Editing a helical minibinder against glycine cleavage system H protein

The surface covered by this binder was a stretch of beta strands, with neighbouring loops and a helix, on the glycine cleavage system H protein of a protostome. It offered an exposed tyrosine and some small nonpolar side chains, bordered by glutamines, an arginine and several acidic residues. The binder, 65 residues long, lay across it with two helices.

Target sequence: MTCASLLRSPMNLLLRMSKGHHFNQRITSQRYLSKNSVVNAERRYSEKHEWISLNGEIGTIGISHYAQESLGEIVYCQLPQVGDKYDKGDEVGAVESVKAASEVYTPVSGEIVERNDKAEENPSIINKSCYEKGWLFKLKLTDHNELQKLMSESAYQEFLKRQSHD

Starting binder sequence: SEEKKREAEARLIDELERELKKIANAISDAIEDGLSKDSLEKVEVVVRMATKPMGKAIKKYLAQQ

Folding the sequences together gives this model.
């Protein structure tokens, strides 16, 4: 009853499936010919292949180039809700390709202040632009000391060499 | 309070609608793609994955009653 009175009815969404196509190209017309990590000055990385970039008290989080390459084309993305609070290492979401799934963990403690709805709607943006347009969520940090345990870019590249050796 | 109950209901509805939209979009894309093997494999992933947080959201809401 109350579902039918709300504009957010799932039935309305299903009724539009027969015509949901937009003139929007899903594939990229852009080529990645070089490094693409210029947008955020200093990313820090976790061992679970998440990155964080700070702007004041707000951290932007995504998955690394290595992670998205390892997954292949991402077709599903679930992100945390704004206002949810997490501790470092908590599972906050998921990404999945046809061949592999990965939980998304937060590298630091905080409260979610923004989620990238475009990445949930079109998960392939994570593959195309994992450090820029393909960020996942933003949080307001509650424990800045946790940043010291994260890897710099060079430390992360060394970590990747050791991980592939194992 | 009545306000907190309405907030919990709104969060549940929003989460269910977000996951249903992903399923609907994947199906719509597959139909437009001619139901190719690749497009149907993507639908299978989306349906399987979206169902999990929908169930979790319902359980969370019921635990708050």
């Amino acid at each position: 009853m109350t579902c039918a009175s709300l504009l957010r009815s799932p039935m309305n969404l299903l009724l539009r499936m027969s015509k949901g196509h937009h003139f929007n190209q899903r594939i990229t017309s852009q080529r990645y010919l070089s490094k693409n990590s210029v947008v955020n000055a200093e990313r820090r990385y976790s061992e679970k292949h998440e990155w964080i970039s700070l702007n004041g008290e707000i951290g932007t989080i995504g998955i690394s180039h290595y992670a998205q390459e390892s997954l292949g084309e991402i077709v599903y993305c679930q992100l945390p809700q704004v206002g949810d609070k997490y501790d470092k290492g908590d599972e906050v979401g998921a990404v999945e390709s046809v061949k592999a799934a990965s939980e998304v963990y937060t590298p630091v403690s905080g409260e979610i202040v923004e989620r990238n709805d475009k990445a949930e709607e079109n998960p392939s943006i994570i593959n195309k632009s994992c450090y820029e347009k393909g960020w996942l969520f933003k949080l307001k940090l509650t424990d800045h000391n946790e940043l010291q345990k994260l890897m710099s870019e060079s430390a992360y590249q060394e970590f990747l060499k050791r991980q592939s050796h194992d | 309070s009545e306000e907190k109950k309405r907030e919990a209901e709104a969060r549940l509805i929003d989460e269910l609608e977000r996951e249903l939209k992903k399923i609907a979009n994947a199906i719509s894309d597959a139909i437009e793609d001619g139901l190719s093997k690749d497009s149907l494999e993507k639908v299978e992933v989306v349906v399987r994955m979206a169902t999990k947080p929908m169930g979790k959201a319902i359980k969370k809401y019921l635990a708050q009653q």

All structures and effects on binding here were a prediction model's judgement of the interface, and none was measured. At each step a script edited the best design so far, called the parent.

At the start, the binder's first helix made mostly polar contacts: Arg18 paired with target Asp117, Glu19 hydrogen bonded to target Tyr76, and Lys22 reached target Glu120 and the backbone of Cys77. From the second helix, Val45, Val46 and Met49 covered the area around target Val75, Tyr76 and Val98, while Lys42 and Arg48 formed salt bridges with target Glu73 and Glu96, respectively.

The first step changed binder proline 53 to tryptophan, and predicted affinity rose. The proline, in the second helix, had touched only target Gln78, whereas the tryptophan spread across Tyr76, Gln78, Gly93 and Ala94. Glycine and alanine leave room on a strand's face, which probably suited the broad indole ring. Removing a proline may also have steadied the helix. This design became the parent.

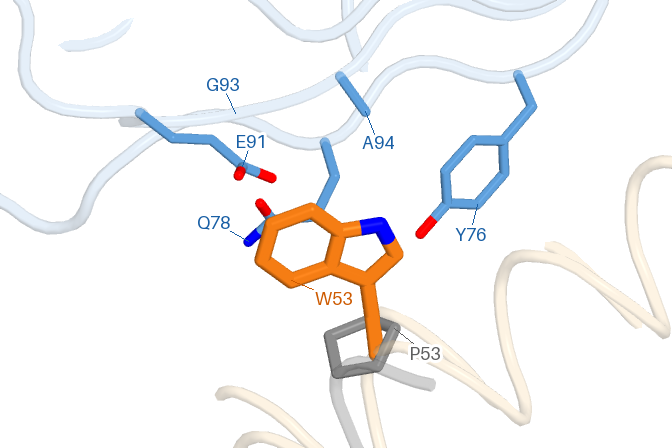
Proline 53 (gray) to tryptophan (orange), with target Tyr76, Gln78, Glu91, Gly93 and Ala94 in blue. Dashes in these pictures mark polar contacts in a single prediction; only those that persist from model to model count as bonds in the text.

Changing glutamine 64 to glutamate left predicted affinity about level. Neither residue held a contact with the target from this end of the second helix. Elsewhere, binder Arg11 lost its salt bridge to target Asp84 and binder Glu15 came off target Gln81, at no evident cost. The parent stayed.

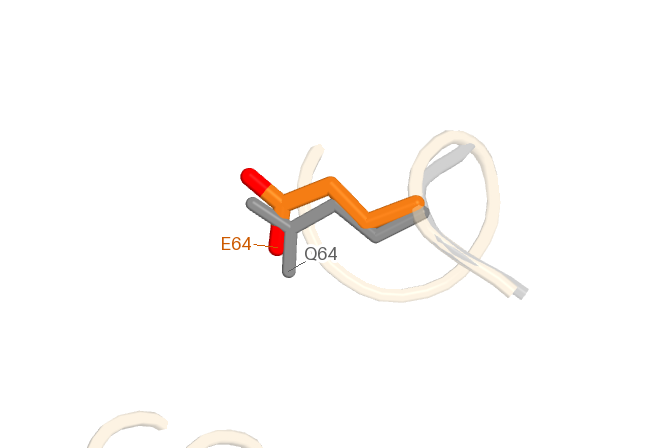
Glutamine 64 to glutamate, with the parent overlaid on the new pose and no target residue near enough to draw.

With glutamate 17 changed to glutamine, the design was about as likely to bind as the parent, by the model. This first-helix position had no lasting target contact with or without its charge. A salt bridge appeared between binder Lys60 and target Asp84, but brought no clear benefit, and the edit was not kept.

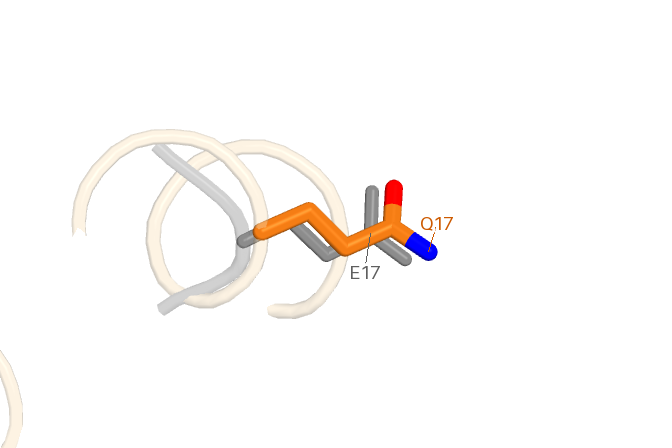
Glutamate 17 to glutamine, with no target residue within drawing range.

The next step combined arginine 11 to leucine with arginine 18 to tyrosine, and it greatly underperformed in silico. Arg11 had rested on target Gln81 and paired with Asp84, and the shorter, uncharged leucine did neither. Tyr18 gave up an awkward position beside the like charge of target Arg115, instead hydrogen bonding to the Asp117 backbone and lying against Glu120. That exchange looked chemically reasonable, but the loss could not be assigned to either edit alone. Both were dropped.

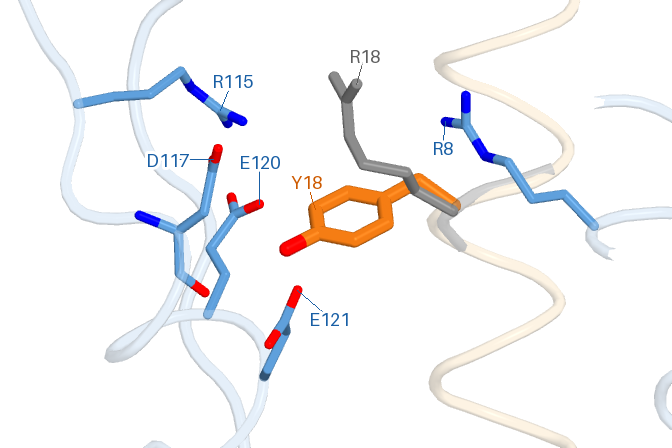
Arginine 18 to tyrosine near target Arg115, Asp117, Glu120 and Glu121, with the parent overlaid on the new pose.

Aspartate 14 to glutamate made no real difference to predicted binding. The aspartate had only grazed target Gln81 from the first helix, and the longer acid found no steady partner, so there seemed to be little at stake. The parent was retained.

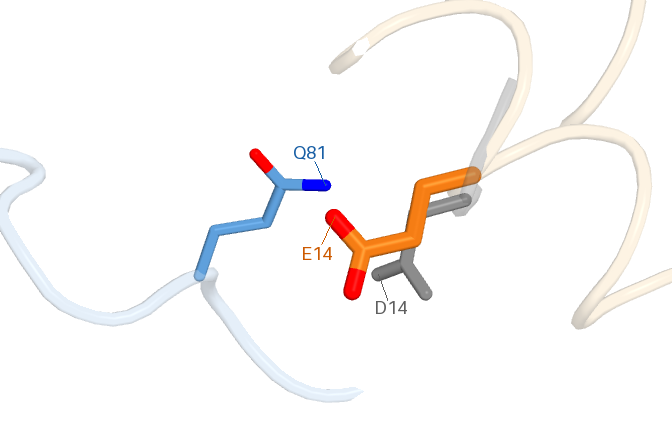
Aspartate 14 to glutamate beside target Gln81.

Predicted affinity fell when methionine 49 was changed to leucine. Both side chains sat against target Tyr76 and Glu96, so the contacts alone did not explain it. Possibly the flexible, unbranched methionine followed the tyrosine ring more closely than a branched leucine could. Methionine stayed.

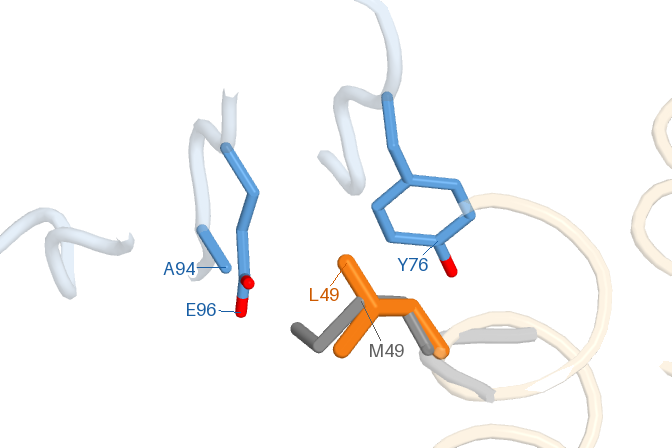
Methionine 49 to leucine, with target Tyr76, Ala94 and Glu96.

Arginine 18 to tyrosine, now paired with lysine 22 to arginine, made the design far less likely to bind, by the model. The binder could no longer be placed reliably, leaving no new contacts to interpret. In the parent, Lys22 had lain against target Tyr76, hydrogen bonded to the Cys77 backbone and paired with Glu120. Arginine keeps the charge, but its wider tip may have fitted poorly, though Tyr18 could equally have been responsible. Neither edit was kept.

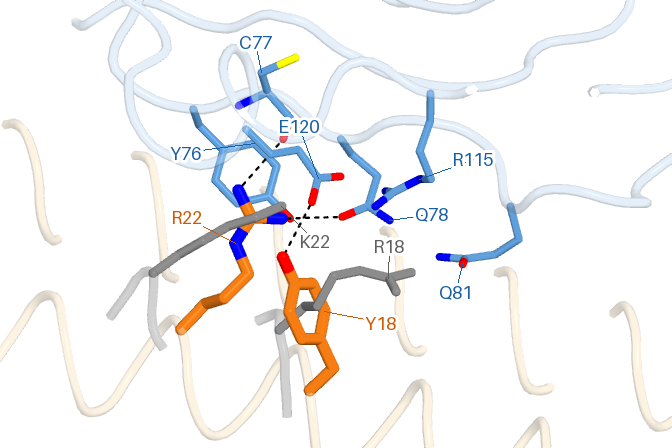
Lysine 22 to arginine and arginine 18 to tyrosine, with target Tyr76, Cys77, Gln78, Arg115 and Glu120.

After valine 46 was changed to phenylalanine, predicted affinity fell sharply. In the parent this second-helix valine only brushed target Val75 and Tyr76. The ring made fuller contact with both, and binder Lys52 and Lys60 gained salt bridges to target Glu103 and Asp84, but binder Val45 lost its hold on target Val98. The added bulk may have levered the helix out of its seat. The parent remained in place.

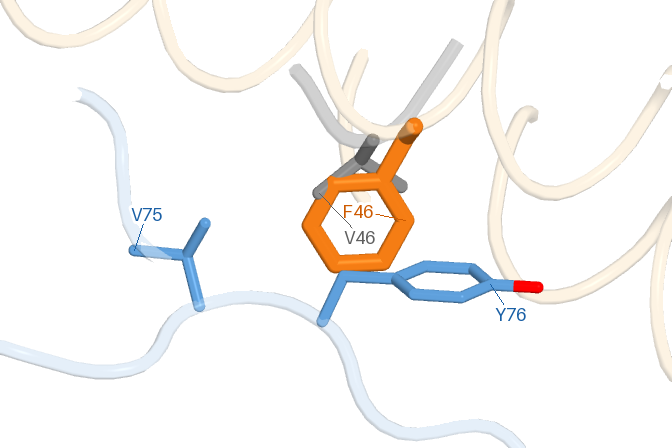
Valine 46 to phenylalanine beside target Val75 and Tyr76.

A step joining arginine 11 to tyrosine, glutamate 15 to proline and lysine 22 to alanine underperformed by a wide margin in silico. Tyr11 merely skimmed target Asp84 where there had been a salt bridge, Pro15 kept only a trace of the contact with target Gln81, and Ala22 reached none of the lysine's partners. Proline also tends to distort a helix. With so much of the first helix changed, no single cause stood out, and all three edits were discarded.

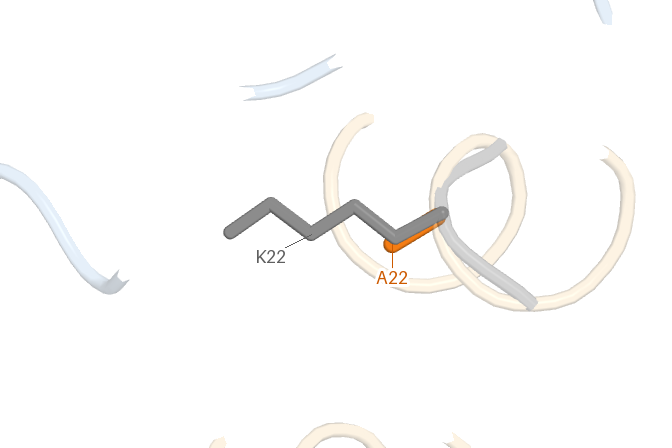
Lysine 22 to alanine, with the parent overlaid on the new pose and no target residue close enough to show.

Valine 45 to tyrosine together with tryptophan 53 to methionine sent predicted affinity steeply down. The model found no dependable arrangement for the complex. Val45 had nestled among target Val75, Glu96 and Val98, where tyrosine may have been too large, and methionine lacks the flat face that Trp53 had laid over the strands. Either could have mattered, and the parent stood.

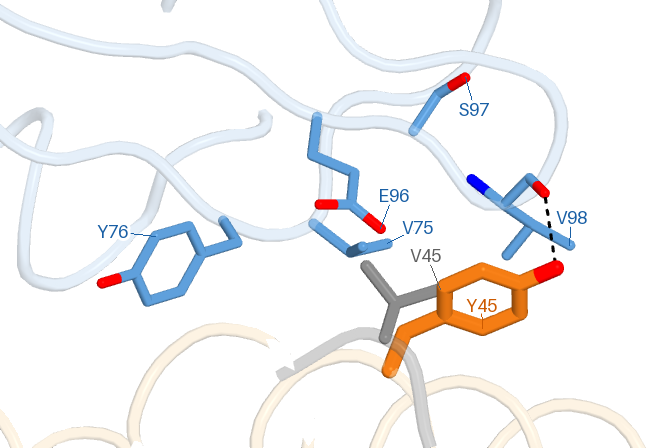
Valine 45 to tyrosine, with target Val75, Tyr76, Glu96, Ser97 and Val98.

The model rated binding much less likely with arginine 11 changed to glutamine and lysine 22 to tyrosine. The pose was again too uncertain to read. These edits removed the positive charges that had paired with target Asp84 and Glu120, plausibly loosening the first helix at two points. They were not carried forward.

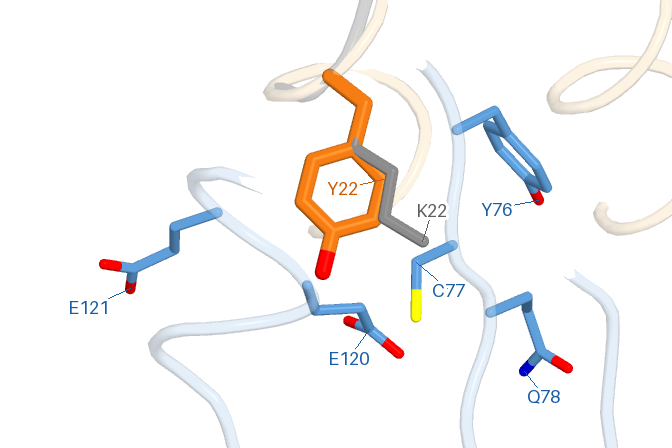
Lysine 22 to tyrosine, overlaid on the parent's pose, with target Tyr76, Cys77, Gln78, Glu120 and Glu121.

Glutamate 19 to arginine roughly tied with the parent in silico. The arginine kept the hydrogen bond to target Tyr76 and added one to Gln78 and a salt bridge to Glu120, but it also approached the positive Arg115. Among other shifts, binder Lys22 lost its contacts with target Tyr76 and Cys77 and bonded to the Glu120 backbone. Gains and losses may have cancelled, and the edit was set aside.

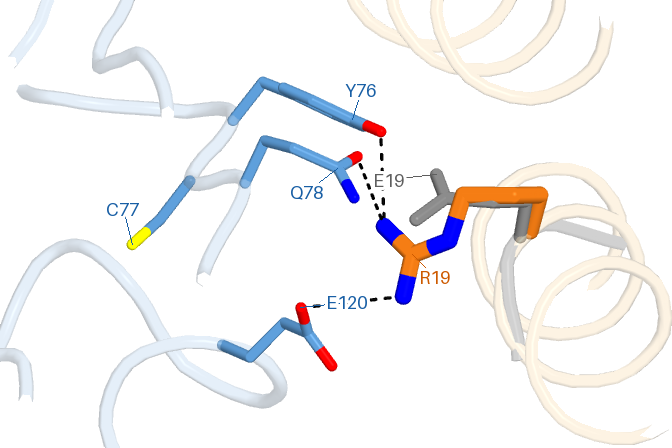
Glutamate 19 to arginine near target Tyr76, Cys77, Gln78 and Glu120, with the parent overlaid on the new pose.

Next came glutamate 19 to valine, lysine 22 to phenylalanine and lysine 56 to arginine, with a large fall in predicted affinity. No trustworthy pose emerged. Valine and phenylalanine side chains cannot supply the hydrogen bonds that had gone to target Tyr76 and Cys77, while arginine could in principle have kept Lys56's salt bridge to target Glu91. The nonpolar pair seemed the likelier cause, but that was not isolated. The parent was unchanged.

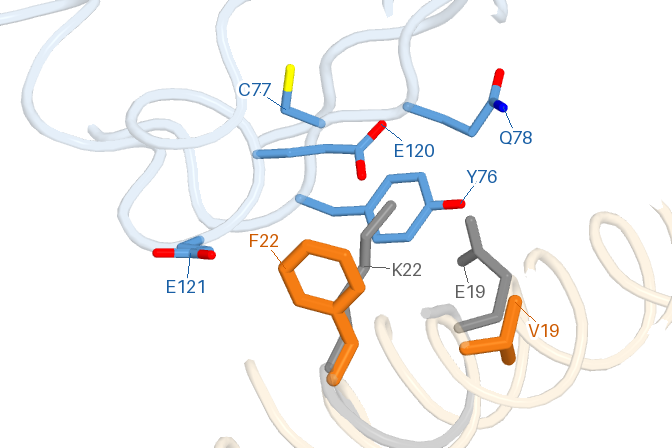
Lysine 22 to phenylalanine and glutamate 19 to valine, overlaid on the parent's pose, with target Tyr76, Cys77, Gln78 and Glu120.

A design with glutamate 19 to asparagine, lysine 37 to glutamate and glutamine 64 to glutamate outperformed the parent in silico. Asn19 hydrogen bonded to both target Tyr76 and Gln78, where glutamate had reached only Tyr76. Binder Glu15 also bonded to target Gln78, and binder Asp14 engaged target Gln81 and Arg115. Positions 37 and 64 stayed clear of the target, and the edit at 64 had been neutral alone. An amide can both donate and accept hydrogen bonds, making Asn19 a plausible contributor, although its effect was not separated from the others. All three passed into the new parent.

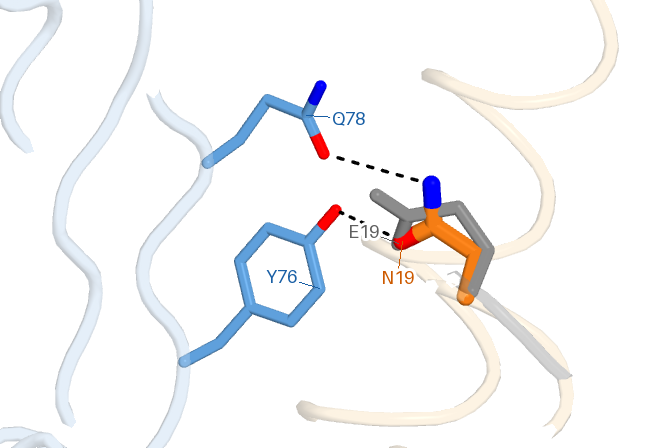
Glutamate 19 to asparagine, with target Tyr76 and Gln78.

Asparagine 19 to glycine plus alanine 50 to tyrosine left the design far less likely to bind, by the model, which could not settle on a placement. Glycine removed the amide that had bonded to target Tyr76 and Gln78, and it generally weakens helices. Binder Ala50 had just reached Tyr76, so a large ring there may have crowded it. Both edits were dropped, with their shares of the loss unknown.

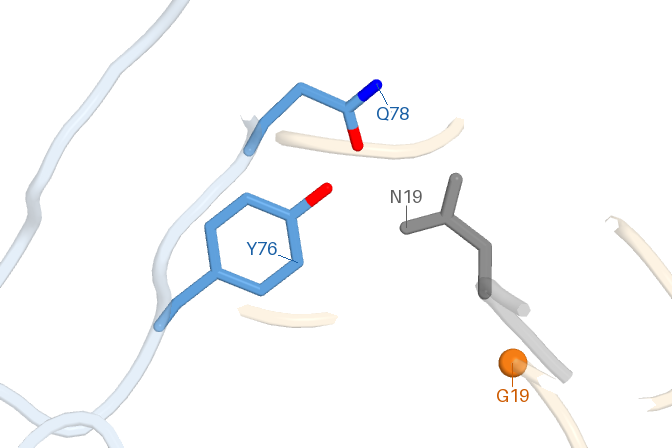
Asparagine 19 to glycine, overlaid on the parent's pose, with target Tyr76 and Gln78.

When alanine 24 went to serine and aspartate 29 to asparagine, predicted affinity rose. Neither first-helix position had a steady target contact before or after. Binder Glu15 took over the salt bridge to target Arg115 from Asp14, which also let go of target Gln81. The contacts gave no clear reason for the gain, which may have been indirect. This design became the parent.

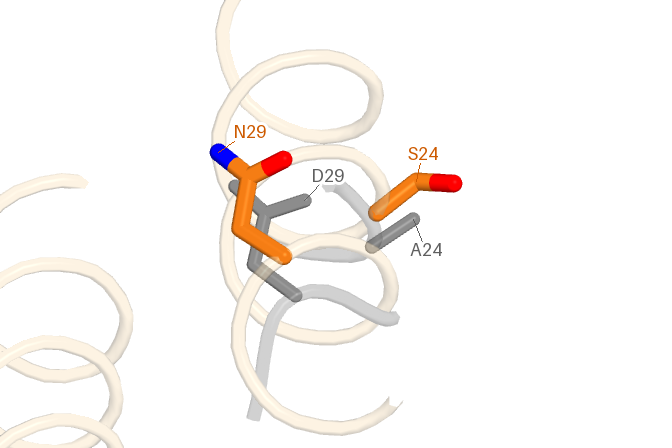
Alanine 24 to serine and aspartate 29 to asparagine, with no target residue near enough to appear.

Tryptophan 53 to leucine underperformed heavily in silico. Leucine still touched target Tyr76 and Gln78 but no longer covered Gly93 and Ala94. On the other helix, Glu15 lost target Gln81 and Arg115, and Asn19 lost its bond to target Gln78. This suggested that the indole's reach mattered beyond simple hydrophobicity, perhaps by helping to seat both helices. Tryptophan was retained.

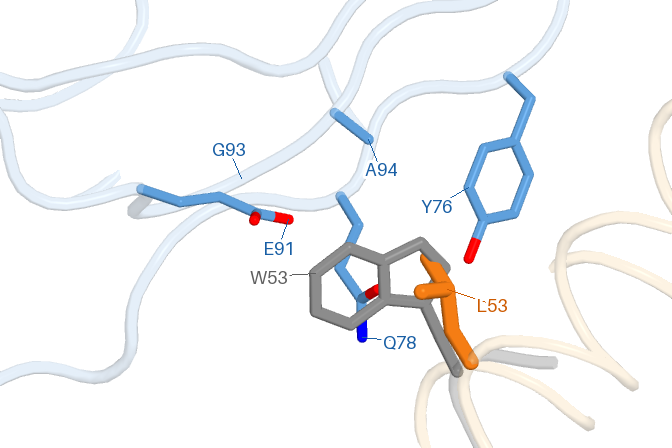
Tryptophan 53 to leucine, with target Tyr76, Gln78, Glu91, Gly93 and Ala94.

The best design overall therefore carried Asn19, Ser24, Asn29, Glu37, Trp53 and Glu64. It far outperformed the starting binder in silico, and its interface was predicted with confidence.

Final binder sequence: SEEKKREAEARLIDELERNLKKISNAISNAIEDGLSEDSLEKVEVVVRMATKWMGKAIKKYLAEQ

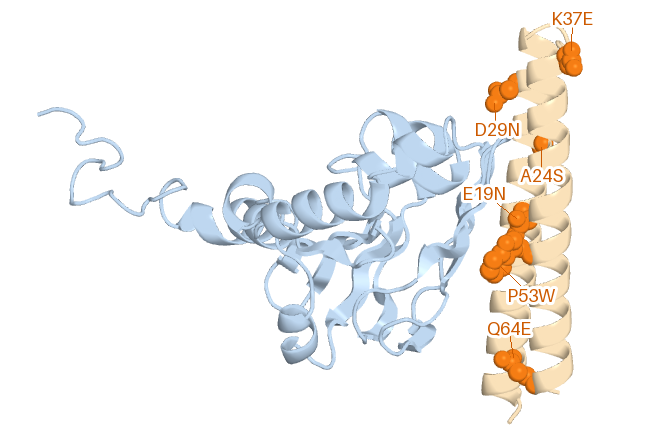
The whole final complex, with the target pale blue, the binder pale orange and side chains that differ from the start as orange spheres.

Against this target, the predictions favored a closely fitted nonpolar face on the binder's second helix. The best supported choices were tryptophan at 53, spanning target Tyr76, Gln78, Gly93 and Ala94, and methionine over leucine at 49. Small residues remained at 45, 46 and 50. Aromatic rings there looked best avoided, although only position 46 was tested alone.

Around that face, the predictions favored polar side chains matched to the target's rim. Binder Lys22 served target Glu120 and the Cys77 backbone, a hydrogen bonding residue such as asparagine at 19 met target Tyr76 and Gln78, and binder Glu15 paired with target Arg115. Binder Arg11, Arg18, Lys42 and Arg48 supplied positive charges opposite target Asp84, Asp117, Glu73 and Glu96, respectively. Every design that replaced Arg11, Arg18 or Lys22 suffered a large fall in predicted affinity, always alongside another edit, so the cautious reading was to keep all three and to avoid nonpolar or helix-breaking replacements along that face of the first helix.